A lone tyrosine, the only aromatic residue in a patch crowded with glutamates and aspartates, marks this site on NADH dehydrogenase I subunit E from Haloarculaceae. Facing it is a helical minibinder of 67 residues, and each new design makes substitutions in the best design so far. Every structure and binding outcome here comes from computational prediction, not from measurement.

The target sequence: MATLDRVKQSLRSEESDVGADSGVIPADAGVGDVCDEEVATVREILVDVPTAKEGVIPALQDVQEAYGYLPKFTMELIAEHTGTSMAHVYGTASFYSQFHMEPRGDHTIKVCTGTACHVKGADEVSEAFCDELDVDLEEVTDDGQFTVDHVRCIGACSLAVAVMVGDEVYGDVQPDEVDEVIEEYR

The starting binder: SLERIRAIAARIRDPRAREILYRIFERGEPPSRRDIIIFIRAAIKAGLSPKNTYEIALFLRAARDAQ

In silico complex, binder last:
Amino acid sequence: MATLDRVKQSLRSEESDVGADSGVIPADAGVGDVCDEEVATVREILVDVPTAKEGVIPALQDVQEAYGYLPKFTMELIAEHTGTSMAHVYGTASFYSQFHMEPRGDHTIKVCTGTACHVKGADEVSEAFCDELDVDLEEVTDDGQFTVDHVRCIGACSLAVAVMVGDEVYGDVQPDEVDEVIEEYR
Amino acid sequence: SLERIRAIAARIRDPRAREILYRIFERGEPPSRRDIIIFIRAAIKAGLSPKNTYEIALFLRAARDAQ
Repeated sequence: MATLDRVKQSLRSEESDVGADSGVIPADAGVGDVCDEEVATVREILVDVPTAKEGVIPALQDVQEAYGYLPKFTMELIAEHTGTSMAHVYGTASFYSQFHMEPRGDHTIKVCTGTACHVKGADEVSEAFCDELDVDLEEVTDDGQFTVDHVRCIGACSLAVAVMVGDEVYGDVQPDEVDEVIEEYR
Repeated sequence: SLERIRAIAARIRDPRAREILYRIFERGEPPSRRDIIIFIRAAIKAGLSPKNTYEIALFLRAARDAQ
């Protein structure tokens, strides 16, 4: 119950949460660019993560699970928590393809650009997705729903052009079919 | 107060987040570390302010630590 009293005390600060910033945190926002509560939330995510070098990957995973990506300020806080450097944390996040340092759409559309798919017109399919969604590669749509990416091989090259959305794989995708794929996730 | 926490949590409609609250309040189960992360994600997606998101995260940490 004393812990609940501590939470209650933090609540006595003026609640300015109504109409709070609804925008996505810029990927390049540092610790000095975000409010104290944002910093404190990341620190709560990290509480049980090891405070040594071996905690870097678990920290990146847990922060990304909560935020969907790894804005700069979160990697700064991971470096602080694990006793490492921003260079080490950034290098680790950059090395592993699972980590995303830019905002991602709720649905990532992955267009295979392997050799078989390239011959079958993967570039045209990728352009059709980007045109339909009005985004460039790796950008997020204005409504936050989609990101378009390339992947080199998803193990389904016999289905050229292969497109993956979440766990679903679509084969023989043509540029004039991209809107049908998109509409399944709206 | 608990009343305020309940009011803030009522804005979160994610079924997994609501199941976590049910387990805590109705069954007395302390939240897991994973439950806290799931709830923070649900709060962010529901558009809760940073202040309200941190407030609920702190409450869940307190409930976990109280066991």

## Lysine to arginine at 45

What does K45R do in the binder's third helix? Predicted binding is essentially unchanged, and the starting design stays. Lys45 forms a salt bridge with the target's Asp106, and arginine keeps that bridge while resting against the same residue. Either positive side chain seems to serve.

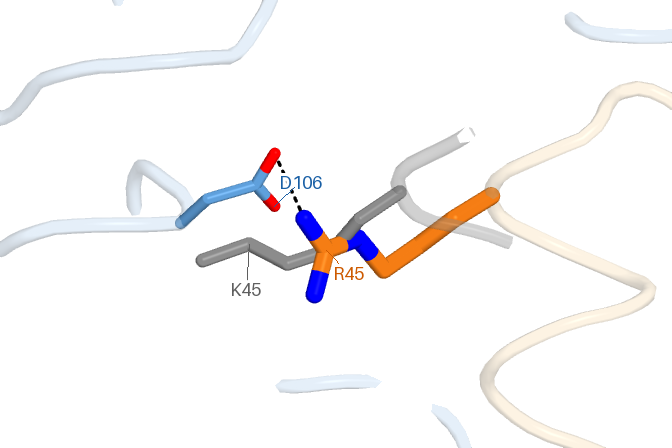
K45R beside the target's Asp106, with the old side chain in gray, the new one in orange and the target in blue. Here and below, any dashes link polar atoms that lie close in one sampled model; the description keeps to bonds found in a majority of the models.

## Valine at 41

How does R41V, one turn earlier, fare? It is expected to reduce affinity sharply, so the arginine remains. The binder's Arg41 lies against the target's Ala66, and with valine the complex has no reliably predicted arrangement. A short, branched side chain may lack the necessary reach.

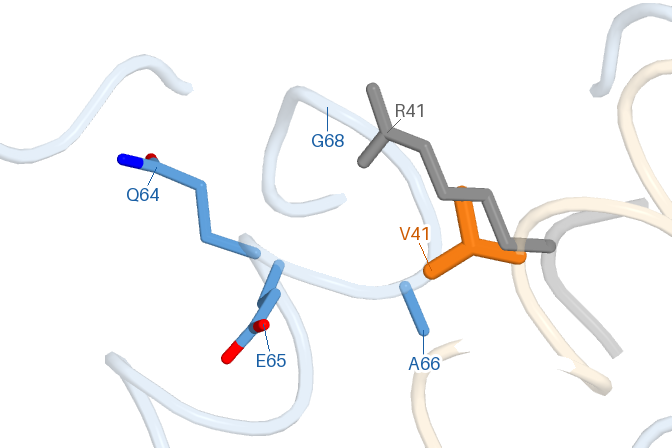
R41V with the target's Gln64, Glu65, Ala66 and Gly68.

## Isoleucine at 53

What comes of T53I in the fourth helix? Predicted binding is stronger, and the substitution is carried forward. Both side chains only graze the target's Thr41, although the binder shifts its position. A more hydrophobic residue may help the helix settle, but the contacts do not explain the gain.

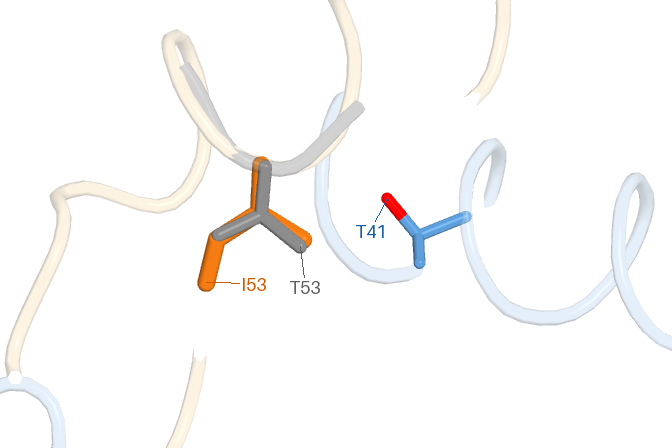
T53I next to the target's Thr41.

## Arginine at 44

What happens when I44R adds a charge to the third helix? This is expected to enhance affinity, and it becomes the best design so far. The binder's Ile44 leans on that lone target tyrosine, Tyr67. Arginine preserves the contact and, as the binder moves, adds a salt bridge to the target's Glu38. Its long stem plausibly does the packing while its tip finds the acid.

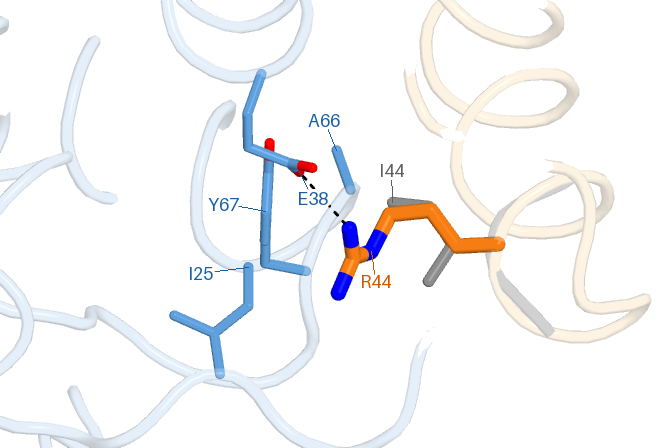
I44R with the target's Ile25, Glu38, Ala66 and Tyr67, the old binder overlaid on the new pose.

## Tyrosine at 11

Does R11Y in the first helix make a difference? Predicted affinity stays about level, and the substitution is set aside. Arg11 has no lasting contact with the target, whereas tyrosine meets the target's Leu11 in a shifted pose. That contact, outside the main site, appears to add little.

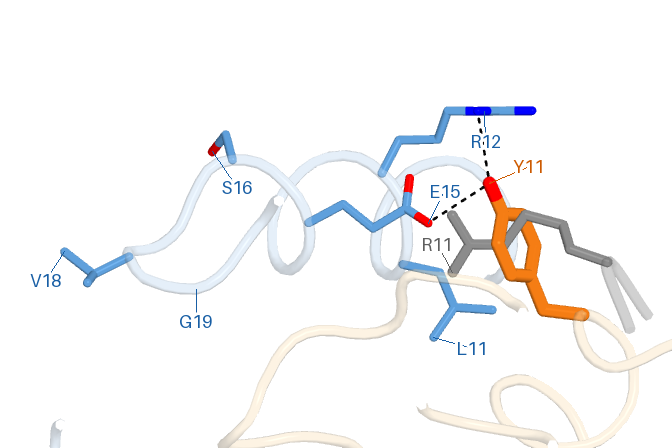
R11Y near target residues including Leu11, Arg12 and Glu15.

## Tyrosine at 51

And K51Y, in the fourth helix? Predicted binding is much weaker, so lysine stays. Lys51 only brushes the target's Glu37. Tyrosine presses more closely on it, but the binder shifts and its Lys45 stops packing against the target's Asp106. The ring's bulk or the loss of positive charge could be responsible.

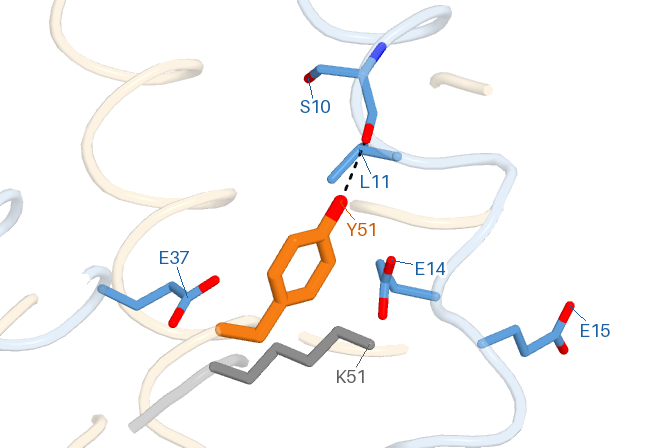
K51Y with target residues including Leu11, Glu14 and Glu37.

## Tryptophan at 33

What follows from R33W in the third helix? A large drop in affinity is expected, and the design is discarded. The binder's Arg33 hydrogen bonds to the backbone of the target's Ile45, lies against Asp48 and forms a salt bridge with Asp62. Tryptophan instead rests on the target's Thr41, Glu44 and Ile45, while the binder moves and loses packing contacts from its Ile37, Lys45 and Tyr54. A broad ring apparently cannot replace those polar anchors.

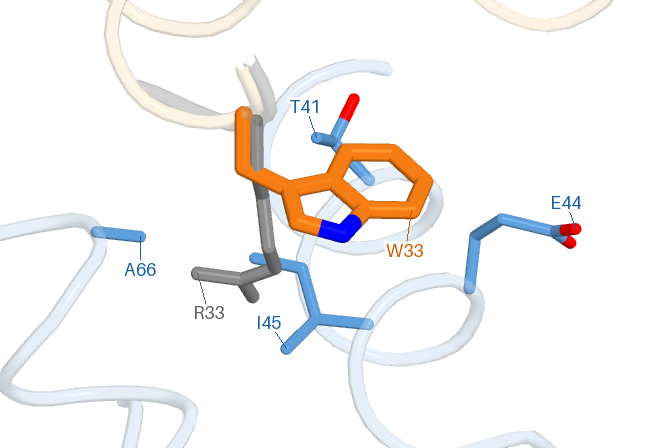
R33W with the target's Thr41, Glu44, Ile45 and Ala66, the old binder overlaid on the new pose.

## Isoleucine at 41

Where does R41I lead? To far weaker predicted binding, so it is not kept. In the best design so far, Arg41 touches the target's Ala66 and hydrogen bonds to the backbone of its Glu65. Isoleucine's side chain cannot make such a bond, which may be why no dependable binding pose emerges.

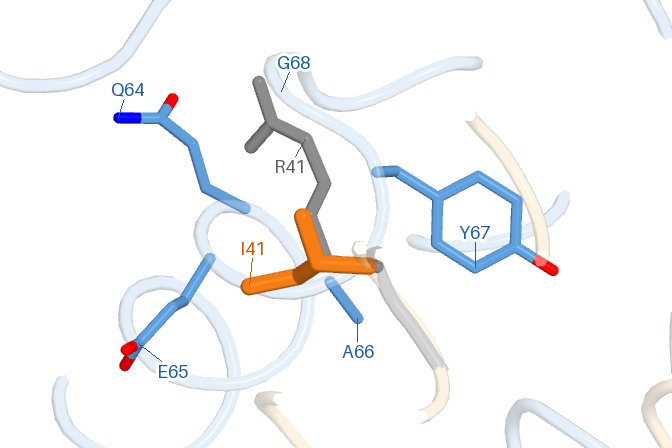
R41I overlaid on the earlier design's pose, with the target's Gln64 through Gly68.

## Methionine at 4

How much does R4M matter, near the binder's N terminus? Predicted binding hardly moves, and arginine is retained. Arg4 hydrogen bonds to the backbone of the target's Glu14, while methionine finds no consistent partner. That peripheral bond seems dispensable.

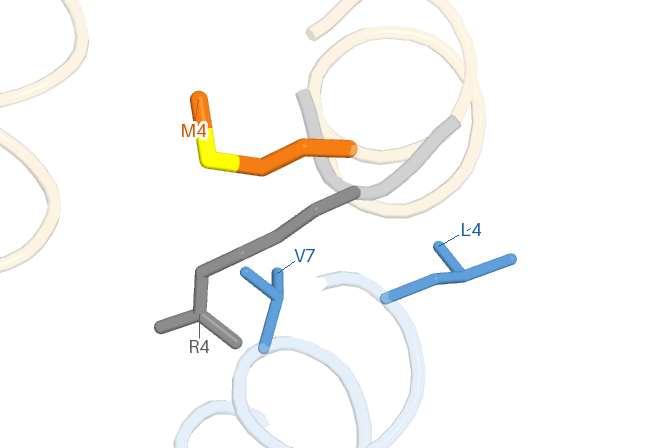
R4M with the target's Leu4 and Val7, the old binder overlaid on the new pose.

## Valine at 44

What is the effect of R44V? It is expected to reduce affinity, so Arg44 stays. Valine still sits against the target's Tyr67 but gives up the salt bridge to Glu38. Elsewhere, the binder's Arg41 and Pro50 gain contacts and its Lys45 loses one. With isoleucine and valine both trailing arginine, this position seems to favor reach and charge as well as packing.

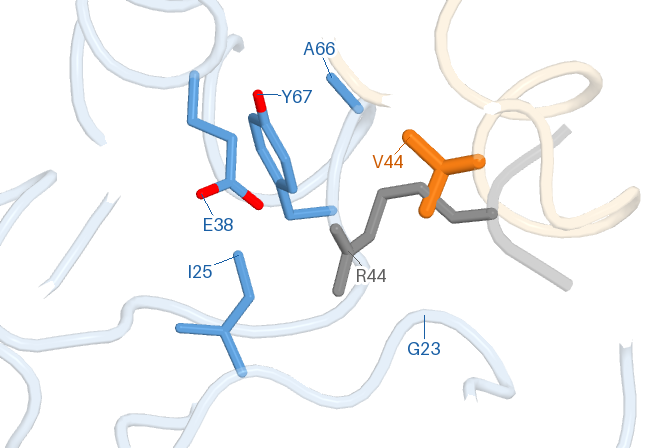
R44V with target residues including Gly23, Glu38 and Tyr67.

## Leucine at 8

Does I8L, a swap between isomers, change anything? Expected affinity is much the same, and isoleucine remains. Neither side chain keeps up any contact with the target from this spot in the first helix, which fits the flat result.

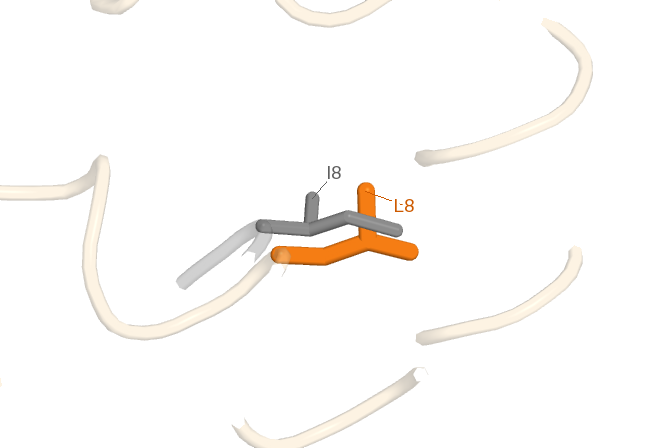
I8L, with no target residue near enough to be drawn.

## Lysine at 61

What about R61K, which exchanges one positive residue for another? Predicted binding weakens, and the substitution is dropped. From the fourth helix, Arg61 forms a salt bridge with the target's Glu44 and rests on its Val47. Lysine scarcely reaches either. The binder's Tyr54 also loses touch with Glu44, though its Arg41 gains a hydrogen bond. Arginine's longer reach and broader tip probably matter here.

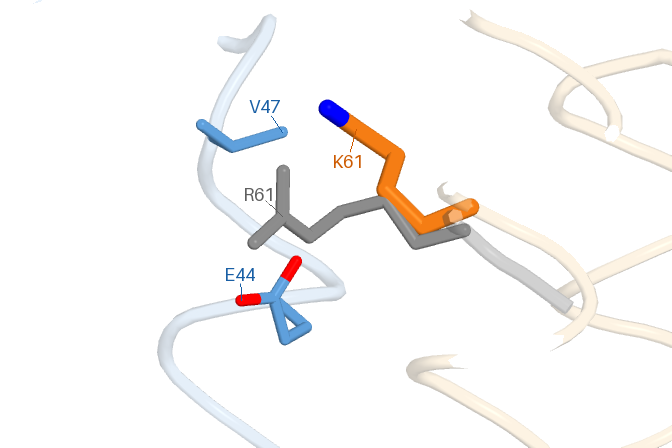
R61K beside the target's Glu44 and Val47.

## Glutamate at 53

How does the complex respond to I53E? Affinity is predicted to fall steeply, so Ile53 stays. Isoleucine only skims the target's Thr41, yet with glutamate the binder cannot be placed with confidence. An acid near the target's Glu38 may be repelled, or it may disturb the binder's own packing.

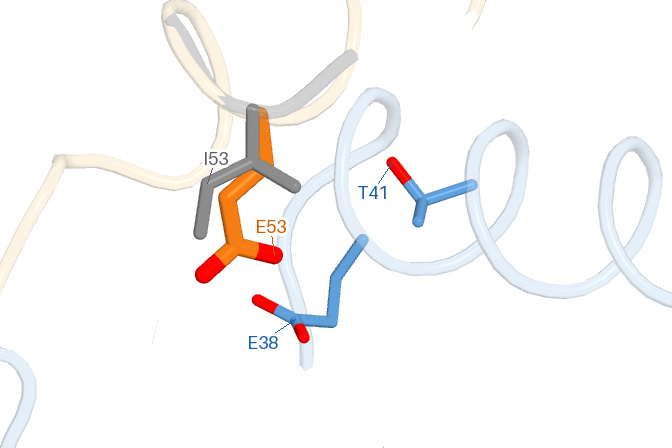
I53E overlaid on the earlier design's pose, with the target's Glu38 and Thr41.

## Positions 38 and 62

What does the pair I38R/A62L bring? Stronger predicted binding, and both substitutions join the best design so far. The binder's Ile38 hardly meets the target's Glu65, but arginine forms a salt bridge with it. Leucine at 62 loses alanine's contact with the target's Val7. Meanwhile, the binder's Ile40 gains packing on the target's Ala66, and its Arg41 gains a hydrogen bond to the backbone of Tyr67. The new bridge is a tempting explanation, but neither substitution is tested alone.

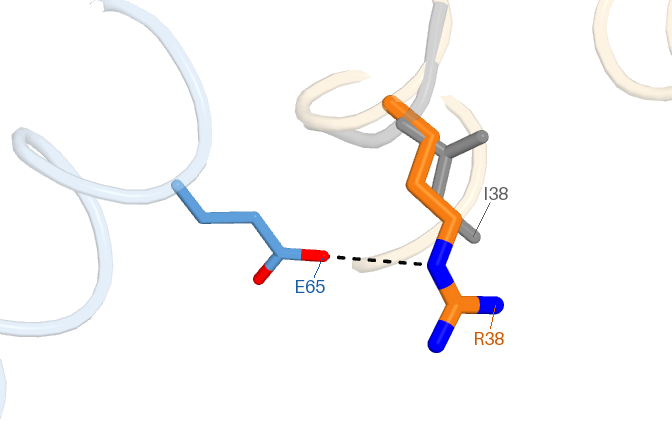
I38R facing the target's Glu65.

## Positions 37 and 51

How does I37R/K51L compare? The pair is expected to reduce affinity and is left behind. The binder's Ile37 nestles among the target's Ile45, Asp62, Glu65 and Ala66. Arginine adds salt bridges to both acids but leaves Ala66, while leucine at 51 keeps the target's Glu37 and picks up its Val7 and Lys8. The binder shifts, and its Arg33 and Arg41 lose their hydrogen bonds to the target backbone. Those losses may outweigh the gains, though the blame cannot be divided between the substitutions.

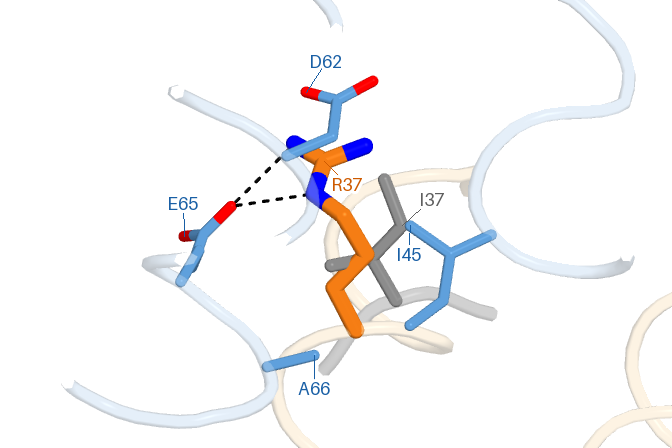
I37R among the target's Ile45, Asp62, Glu65 and Ala66.

## Valine at 41 in a new setting

What does R41V do now that the binder carries Arg38 and Arg44? Predicted binding is weaker, though less drastically than before, and Arg41 is kept. Valine still touches the target's Ala66 but cannot hydrogen bond to the backbone of Tyr67. As the pose shifts, the binder's Arg38 loses its bridge to the target's Glu65 and its Ile40 parts from Ala66. Arg41 thus seems to help hold its neighbors in place.

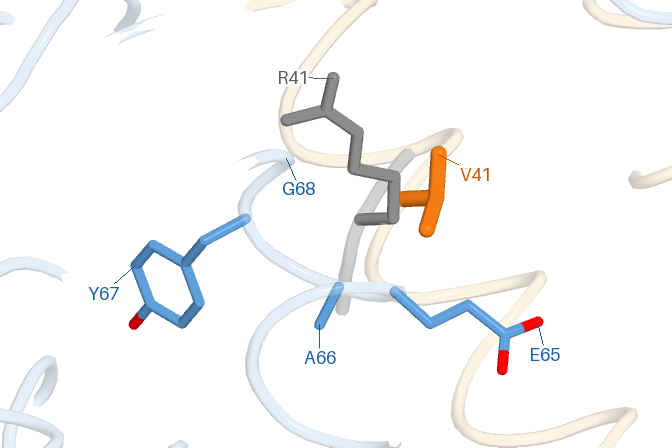
R41V with the target's Glu65, Ala66, Tyr67 and Gly68.

## Positions 34 and 37

What if R34V/I37V shortens two side chains in the third helix? This is expected to reduce affinity greatly, and neither substitution is adopted. Beforehand, Arg34 forms a salt bridge with the target's Glu65, and Ile37 fits between the target's Ile45 and Ala66. Afterward, no trustworthy pose is found. Lost charge, looser packing and valine's modest helix propensity could all contribute.

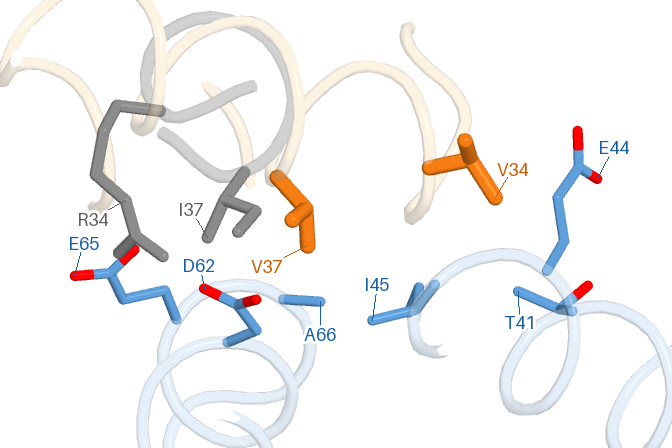
R34V/I37V with target residues including Ile45, Asp62, Glu65 and Ala66.

## Positions 37 and 49

How does I37R/S49N turn out? Predicted binding is far weaker, leaving the best design so far unchanged. The binder's Ser49 sits in a loop without a regular target partner, while Ile37 is in the thick of the interface. The variant has no convincing pose to inspect. Suspicion falls on I37R, which now appears in two unfavorable pairs, but an effect of the loop substitution cannot be excluded.

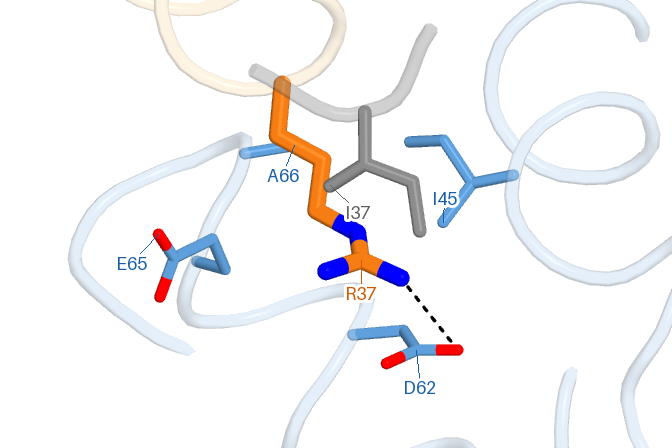
I37R with the target's Ile45, Asp62, Glu65 and Ala66.

## What this target wants

The best design overall is I38R/I44R/T53I/A62L. Its interface is confidently modelled, and its predicted binding is much stronger than that of the starting binder.

Its sequence: SLERIRAIAARIRDPRAREILYRIFERGEPPSRRDIIRFIRAARKAGLSPKNIYEIALFLRLARDAQ

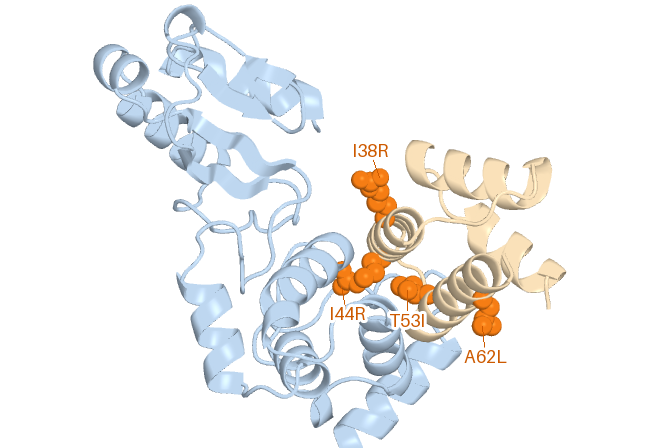
The whole final complex, with the target in pale blue, the binder in pale orange and the side chains that differ from the start as orange spheres.

The predictions favor a compact hydrophobic center ringed by arginines. On the binder's third helix, Ile37 and Ile40 cover the target's Ile45 and Ala66. Around them, Arg33 pairs with the target's Asp48 and Asp62, while Arg34 and Arg38 share its Glu65. The target's backbone offers anchors too: Arg33, Arg41 and Arg44 hydrogen bond to it at Ile45, Tyr67 and Gly23, respectively. Arg44 also rests on Tyr67, although its earlier bridge to Glu38 is not seen in the final model.

On the fourth helix, Tyr54 lies across the target's Glu37, Ala40 and Glu44, and Pro50 and Lys51 meet the target's Cys35 and Glu37. The binder's Arg61 and Arg64 form salt bridges with the target's Glu44 and Asp48.

Where alternatives are compared, the predictions prefer arginine at binder positions 33, 41, 44 and 61, and isoleucine at 53. They disfavor short hydrophobic residues at 41 and 44, tryptophan at 33, tyrosine at 51, glutamate at 53 and even lysine at 61. The first-helix substitutions make little difference. Isoleucine also looks the safer choice at 37, on evidence from paired substitutions only. Even on this acidic surface, the predictions seem to favor added positive charge where it leaves the central packing and backbone hydrogen bonds intact.